Q: The target is a type II toxin-antitoxin system PemK/MazF family toxin: MDGRSPLTAAAGDIWLADRGEEARRLVFVISDSRFHRLAERAIVAPVLLTAPVPPRPWHIPLTENRAVAVNQLGTLAIDRLLERVEWAGAETLRQARRAVRAITS

The starting binder is this nanobody: QVQLQESGGGLVQAGGSLKLSCTASGLTFSNYAMGWFRQIARKKREFVASISSSGGSTNYLDSVKGRFIISRDDAKNTLYLQMNSLKPEDTAVYYCAASSFSGLYRHDAVYAYWGQGTQVTVSS

This is the structural model for those sequences.
């Protein structure tokens, strides 16, 4: 057990996270690994296991009816990323980052 | 529409065996990691077993390891749980769950699809 384990999370990853809530949740990593190492934090958005109907522009689709909810950005200490589940792919990462820019500019 | 339906539950004496089935429709079954969970009244759902989408890897709750066997038959779109040496503590509603993530998963947050459950009751 190590609260400062070497960081392996990368932008576009999906991780199981402990956000201090009763239930653990999936998050999509928006920030890059250089930021993670320097800040010991990640910028993340929740993964919805069932996309809302109708989906909004801030719901970035994943396979099998899942979505990244970019409107719910947050910060998370890096040691709260518990288990890497999958990399969501370069196109998903581009879409998520584009949506962040659209929301914040 | 994805549907998962469990069957094979029932009443059995301690020491006995049951085999649960979960039939899936509305998905390409071979692409899904599958799991069994159980829930005792008023408690949180508990992980029991999982199997990777390829079928090459399995994981078990420690208290069932050696007694329960998870398996899959992709040709029949069916997940199984063979439960041997059953104990009263195994009494629960058993749920089948599916995730399009391909690995082994213990946490219910990774599973998008769930069956309605089948009751297993083990009498002493």
């Amino acid at each position: 057990m190590d609260g400062r384990s070497p960081l392996t999370a990368a932008a576009g990853d999906i991780w199981l996270a402990d956000r201090g809530e009763e239930a653990r949740r999936l998050v999509f990593v928006i920030s890059d690994s250089r930021f993670h190492r320097l800040a010991e934090r990640a910028i993340v958005a929740p993964v919805l296991l069932t996309a809302p109907v109708p989906p909004r522009p801030w719901h970035i689709p994943l396979t099998e009816n899942r979505a990244v909810a970019v409107n719910q950005l947050g910060t998370l200490a890096i040691d709260r990323l518990l288990e890497r589940v999958e990399w969501a792919g370069a196109e998903t990462l581009r879409q998520a980052r584009r949506a962040v820019r659209a929301i914040t500019s | 529409q994805v549907q998962l339906q469990e069957s094979g539950g029932g009443l059995v004496q301690a020491g006995g065996s049951l085999k649960l089935s979960c039939t899936a429709s509305g998905l390409t079954f071979s692409n899904y990691a599958m799991g069994w969970f159980r829930q005792i009244a008023r408690k949180k759902r508990e992980f029991v077993a999982s199997i990777s989408s390829s079928g090459g890897s399995t994981n078990y709750l420690d208290s069932v390891k050696g007694r329960f066997i998870i398996s899959r038959d992709d040709a029949k779109n069916t997940l199984y749980l063979q439960m041997n040496s059953l104990k009263p503590e195994d009494t629960a509603v058993y749920y089948c769950a599916a995730s399009s993530f391909s690995g082994l998963y213990r946490h219910d947050a990774v599973y998008a699809y769930w069956g309605q459950g089948t009751q297993v009751t083990v009498s002493s």

A: Every structure and every effect on binding here is predicted by a model, not measured.

Q: What happens if the binder takes serine 102 to threonine and tyrosine 105 to isoleucine?

A: Both sit in the CDR3 loop, where Ser102 grazes target Glu86 and Tyr105 rests on target Val85. The mutant ranks about the same, so the starting design remains the reference. Thr102 hydrogen-bonds to Glu86 through backbone and side chain, while Ile105 has no lasting contact, so gain and loss may cancel.

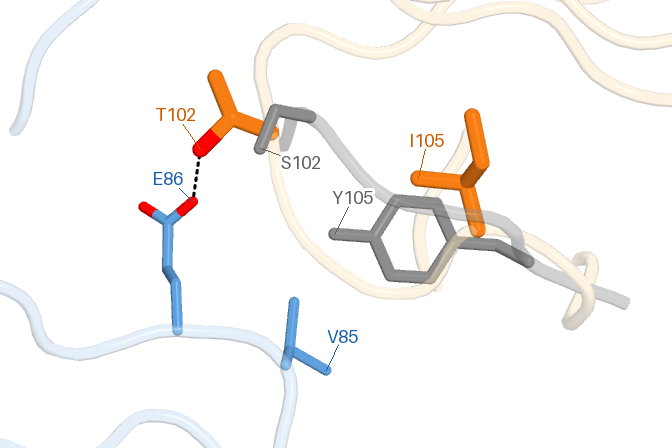
Serine 102 to threonine and tyrosine 105 to isoleucine, with old side chains gray, new ones orange, and target Val85 and Glu86 blue. Throughout, dashed lines are the polar contacts of just the one model drawn; the discussion ignores those that don't recur across predictions.

Q: What about asparagine 31 to threonine, serine 102 to proline, tyrosine 105 to leucine and histidine 107 to aspartate?

A: Asn31, in CDR1, has no stable partner. Ser102 and Tyr105 meet target Glu86 and Val85, and His107, in CDR3, lies against target Leu16 and Arg24. The predicted effect is strongly negative. The binder cannot be placed reliably, and no single mutation can be blamed.

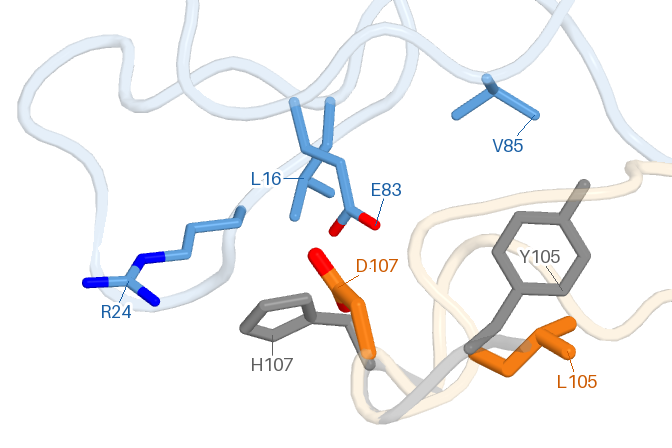
Histidine 107 to aspartate and tyrosine 105 to leucine, overlaid on the reference pose beside target Leu16, Arg24, Glu83 and Val85.

Q: And tyrosine 32 to asparagine, histidine 107 to glutamate and valine 110 to tryptophan?

A: Tyr32, in CDR1, touches and hydrogen-bonds to target Glu64. His107 meets target Leu16 and Arg24, and Val110, in CDR3, meets target Val85. This mutant ranks far worse. Its placement is uncertain, though the new charge or tryptophan's bulk could be responsible.

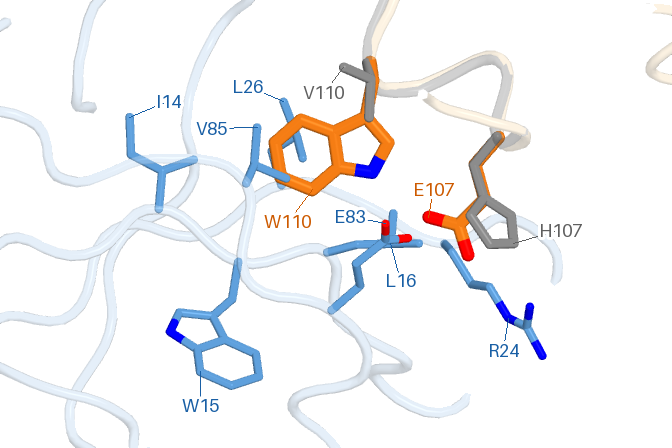
Valine 110 to tryptophan and histidine 107 to glutamate, overlaid on the reference pose near target Leu16, Arg24, Glu83 and Val85.

Q: How do phenylalanine 101 to leucine and leucine 104 to glutamate fare?

A: In CDR3, Phe101 nestles among target Ile14, Leu26, Arg66, Val85 and Glu86, while Leu104 brushes target Glu83. The pair ranks worse, with no dependable structure. Leucine may fill that largely hydrophobic patch less well, and Glu104 may repel Glu83.

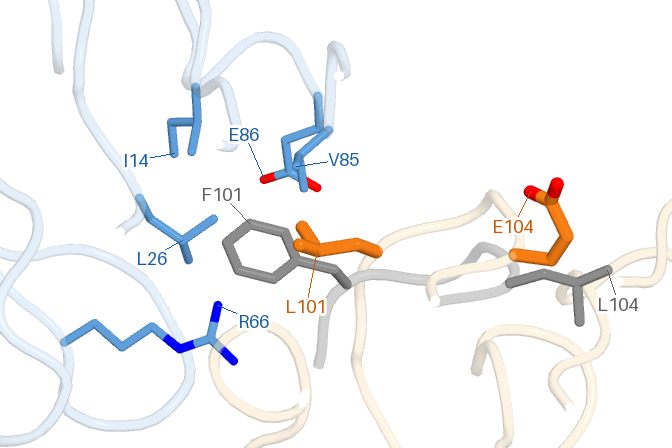
Phenylalanine 101 to leucine and leucine 104 to glutamate, with target Ile14, Leu26, Arg66, Val85 and Glu86.

Q: What of tyrosine 32 to asparagine, serine 100 to threonine and phenylalanine 101 to arginine?

A: Tyr32 and CDR3's Ser100 both touch target Glu64, Ser100 hydrogen-bonds to target Arg66, and Phe101 covers the hydrophobic patch. The predicted effect is large and negative. The new contacts are unclear, but a positive charge could fit poorly in that patch beside Arg66.

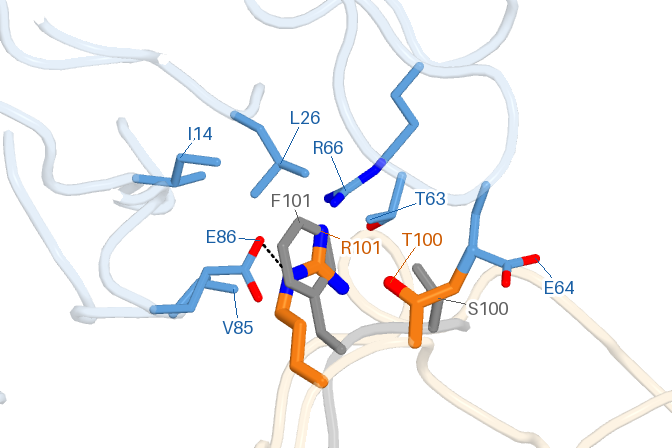
Phenylalanine 101 to arginine and serine 100 to threonine, with target Leu26, Glu64, Arg66 and Val85.

Q: What does histidine 107 to aspartate do alone?

A: It removes the ring lying against target Leu16 and Arg24, and the mutant ranks far worse. No trustworthy arrangement emerges. An acid may be unwelcome near target Leu16 and Glu83, which would also fit both earlier mutants with an acid here.

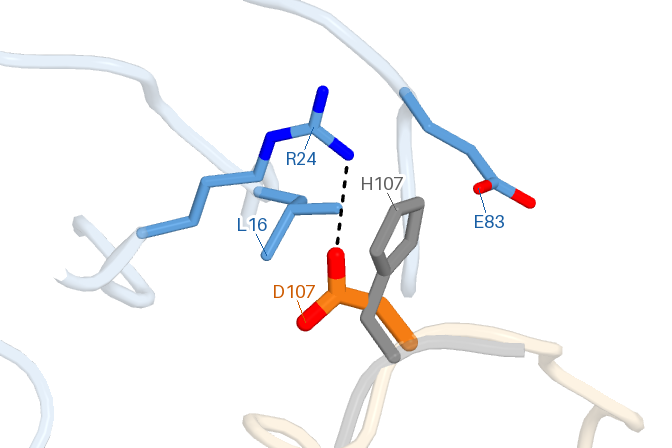
Histidine 107 to aspartate, with target Leu16, Arg24 and Glu83.

Q: And glycine 103 to arginine?

A: Gly103, in CDR3, makes no consistent contact. The predicted effect is positive, and this mutant becomes the reference. Arg103 hydrogen-bonds to the backbone of target Arg84 and leans on target Val85, probably because its length reaches that strand. Binder Leu104 settles against target Glu83 and Val85, and Phe101 reaches target Leu49, while binder Tyr32 and Tyr105 lose their packing.

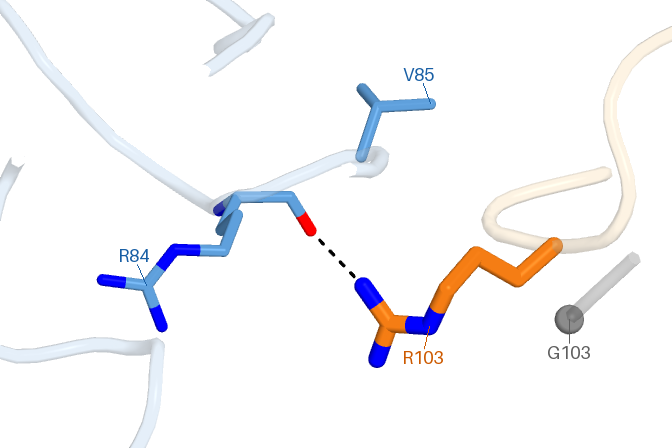
Glycine 103 to arginine, with target Arg84 and Val85.

Q: What comes of tyrosine 32 to serine with leucine 104 to isoleucine?

A: Tyr32 now only skims target Glu64, and Leu104 lies on target Glu83 and Val85. The mutant ranks far worse. With no reliable placement, the contacts do not explain why.

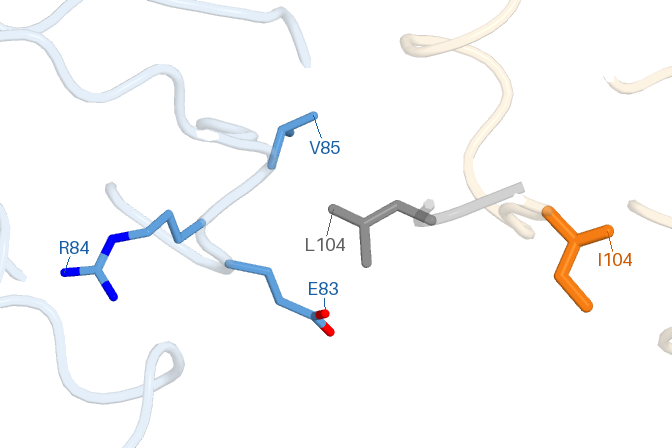
Leucine 104 to isoleucine, overlaid on the reference pose beside target Glu83, Arg84 and Val85.

Q: How about serine 100 to alanine, serine 102 to arginine, alanine 109 to glycine and tyrosine 111 to alanine?

A: All are in CDR3. Ser100 touches target Glu64 and Ala109 target Leu26, while Ser102 and Tyr111 graze target Glu86 and Leu49, respectively. A strongly negative effect is predicted. The geometry is uncertain, but trimming three side chains might cost packing and loosen the loop.

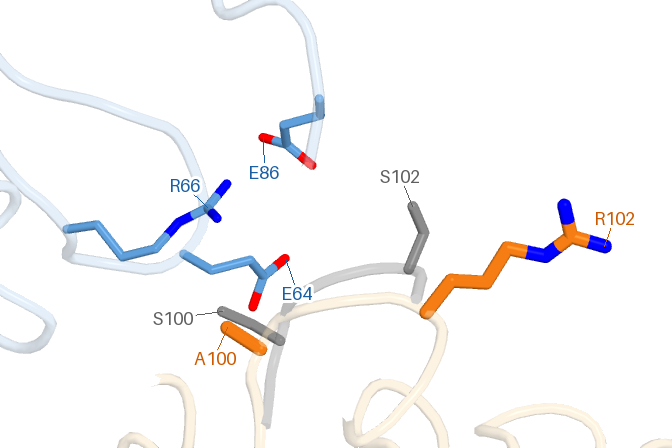
Serine 102 to arginine and serine 100 to alanine, overlaid on the reference pose near target Glu64, Arg66 and Glu86.

Q: And serine 100 to asparagine, serine 102 to lysine, arginine 103 to methionine and alanine 112 to leucine?

A: Ser100 and Ser102 adjoin target Glu64 and Glu86, Arg103 holds target Arg84 and Val85, and CDR3's Ala112 touches target Leu49. This combination ranks far worse and has no clear docking position. Methionine cannot donate arginine's side-chain hydrogen bonds, one possible cause among several.

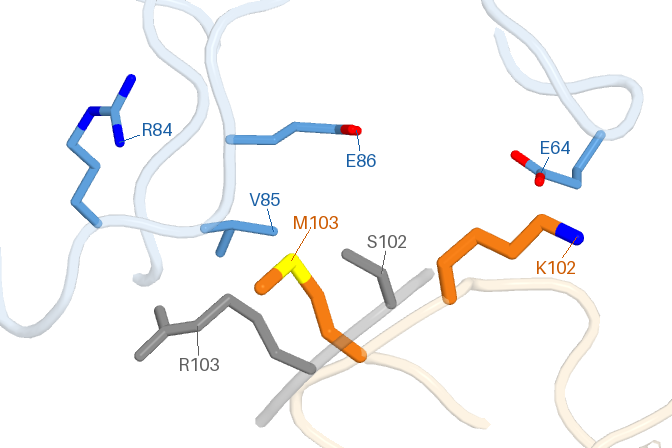
Arginine 103 to methionine and serine 102 to lysine, with target Glu64, Arg84, Val85 and Glu86.

Q: What about serine 102 to alanine with arginine 103 to glutamine?

A: Ser102 brushes target Glu86, and Arg103 bonds to the backbone of target Arg84. The predicted effect is negative. New contacts cannot be assigned, though the shorter, neutral glutamine may hold that strand less well.

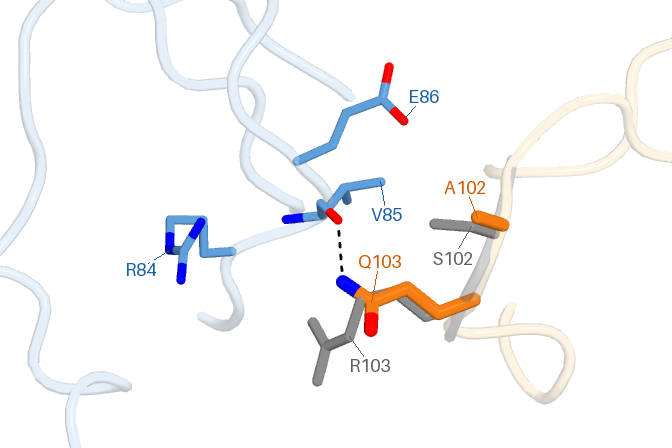
Arginine 103 to glutamine and serine 102 to alanine, with target Arg84, Val85 and Glu86.

Q: How do alanine 109 to glutamine and alanine 112 to leucine do?

A: These alanines sit against target Leu26 and Leu49, respectively. The mutant ranks far worse. Its position is unresolved, but larger side chains could crowd places where a methyl group fits.

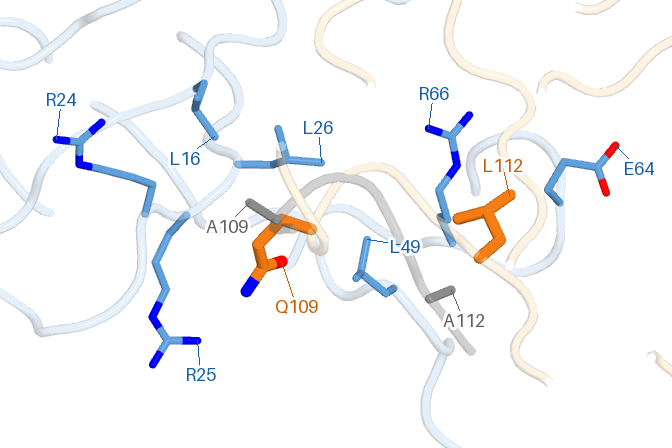
Alanine 109 to glutamine and alanine 112 to leucine, with target Arg24, Leu26, Leu49 and Arg66.

Q: What follows from tyrosine 32 to glutamine and serine 102 to lysine?

A: Tyr32 only grazes target Glu64, as Ser102 does target Glu86. The pair ranks better, and both mutations join the reference. The new residues touch those partners just as lightly, so their contacts do not explain the gain. Elsewhere, binder Lys44 meets target Glu22, and target Arg66 gains a backbone hydrogen bond with binder Ala109 and packing from Ala112. Binder Phe101 and Ala112 leave target Leu49.

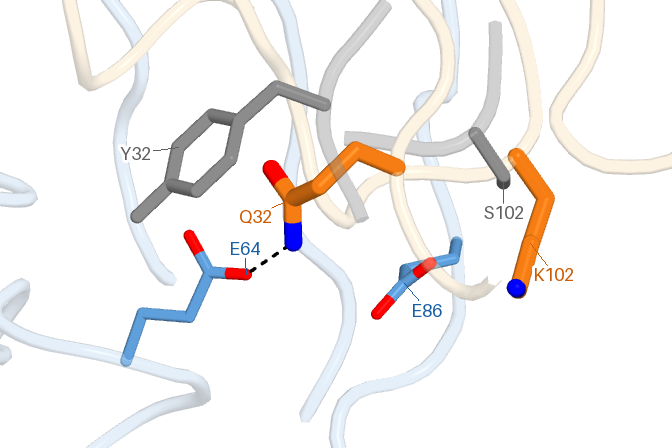
Tyrosine 32 to glutamine and serine 102 to lysine, with target Glu64 and Glu86.

Q: And asparagine 31 to lysine, serine 99 to threonine, leucine 104 to serine and aspartate 108 to glutamate?

A: Only Leu104 has regular partners, target Glu83 and Val85. The predicted effect is positive, and all four carry forward. Thr99, in CDR3, hydrogen-bonds to target Glu64 and Arg66, while the other three make no lasting contact. Binder Lys102 gains a backbone hydrogen bond to target Glu86, and Tyr105 bonds to the backbone of target Val85. These bonds may outweigh the packing lost by binder Lys44, Arg103 and Ala109, and Arg103's new closeness to the like-charged target Arg84.

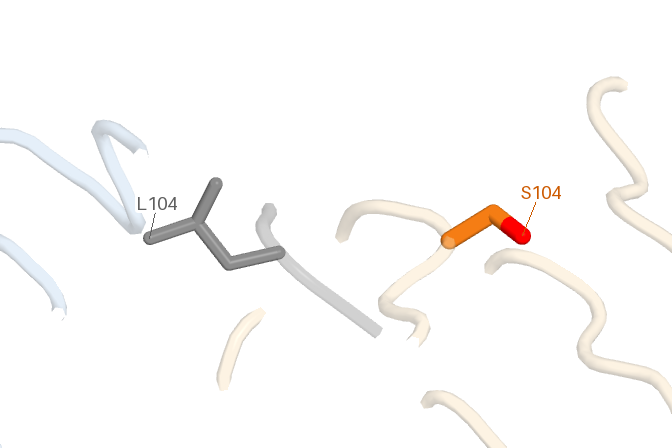
Leucine 104 to serine, with the old binder overlaid on the new pose and no target residue near enough to draw.

Q: What does phenylalanine 101 to valine do?

A: Phe101 still spans target Ile14, Leu26, Arg66, Val85 and Glu86. The mutant ranks far worse. Val101 keeps only Val85, and the binder shifts. Its Ser104 and His107 gain hydrogen bonds to target Glu83, but Thr99 and Ser100 lose bonds to the target loop carrying Thr63 and Glu64. Valine seems too small to replace the ring in this setting.

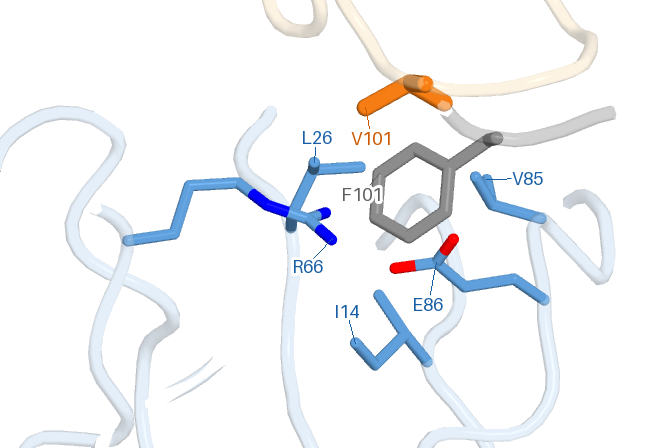
Phenylalanine 101 to valine, with target Ile14, Leu26, Arg66, Val85 and Glu86.

Q: What about serine 100 to aspartate, phenylalanine 101 to valine and tyrosine 105 to leucine?

A: Ser100 hydrogen-bonds to target Thr63 and Glu64, Phe101 covers its patch, and Tyr105 touches target Val85 and bonds to its backbone. This mutant ranks better and becomes the reference.

The binder shifts, and Asp100 forms a salt bridge with target Arg66 and a hydrogen bond with Thr63. Val101 rests on Arg66, and Leu105 has no stable partner. Binder Lys31 forms a salt bridge with target Glu64, and Ser104 and His107 hydrogen-bond to target Glu83. Binder Thr99, Lys102 and His107 lose contacts with target Glu64, Glu86 and Arg24, respectively. Since valine alone ranks far worse, one or both accompanying mutations compensate, plausibly through the new salt bridges.

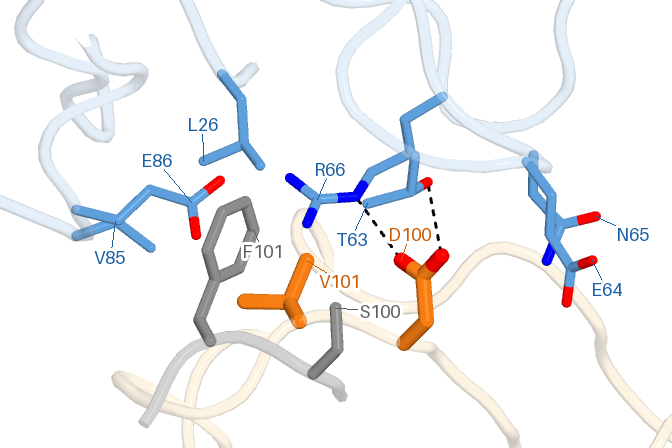
Serine 100 to aspartate and phenylalanine 101 to valine, with target Leu26, Thr63, Glu64, Arg66 and Val85.

Q: And tyrosine 111 to proline?

A: Tyr111 makes only glancing contact with target Leu49. The predicted effect is strongly negative, with no dependable placement. So light a contact hardly explains this, but proline may distort the CDR3 backbone.

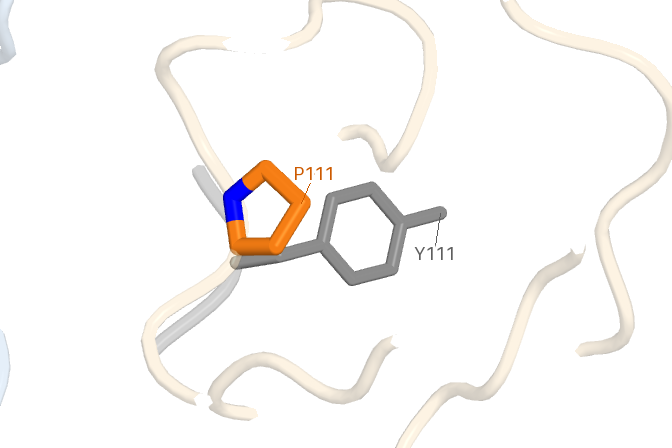
Tyrosine 111 to proline, overlaid on the reference pose with no target residue near enough to draw.

Q: Which design ranks best overall?

A: The reference that gains Asp100, Val101 and Leu105 ranks far better than the start and has a confidently predicted interface: QVQLQESGGGLVQAGGSLKLSCTASGLTFSKQAMGWFRQIARKKREFVASISSSGGSTNYLDSVKGRFIISRDDAKNTLYLQMNSLKPEDTAVYYCAATDVKRSLRHEAVYAYWGQGTQVTVSS

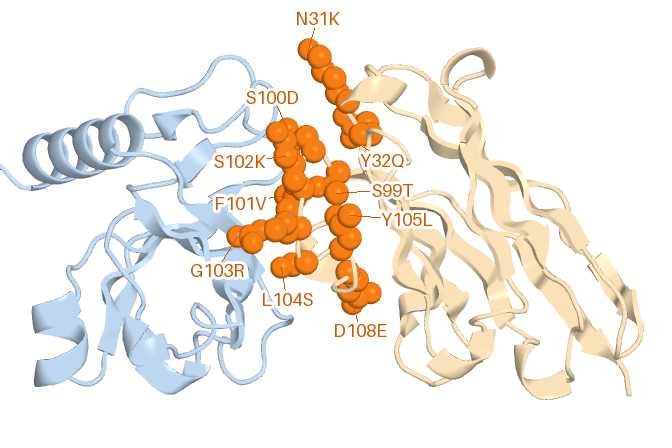
The whole complex, with the target pale blue, the binder pale orange and side chains that differ from the start as orange spheres.

Q: What does this target want from a binder?

A: The predictions favor complementary charges at the target's Thr63 to Arg66 loop, with binder Asp100 facing Arg66 and Lys31 facing Glu64. Along the target's Glu83 to Val85 strand they favor hydrogen-bond donors: binder Ser104 and His107 for Glu83, and a long Arg103 for the backbone. Packing completes the interface, with binder His107 on target Leu16, Ala109 on Arg24, Val110 on Leu26, Ala112 on Leu49 and Tyr113 on Thr50.

In the binder, they disfavor an acid at 107, proline at 111 and, judging only from combined mutations, larger side chains at 109, 110 and 112. At 101 they favor phenylalanine over a smaller residue unless other changes compensate, as in the design that pairs valine with Asp100 and Leu105.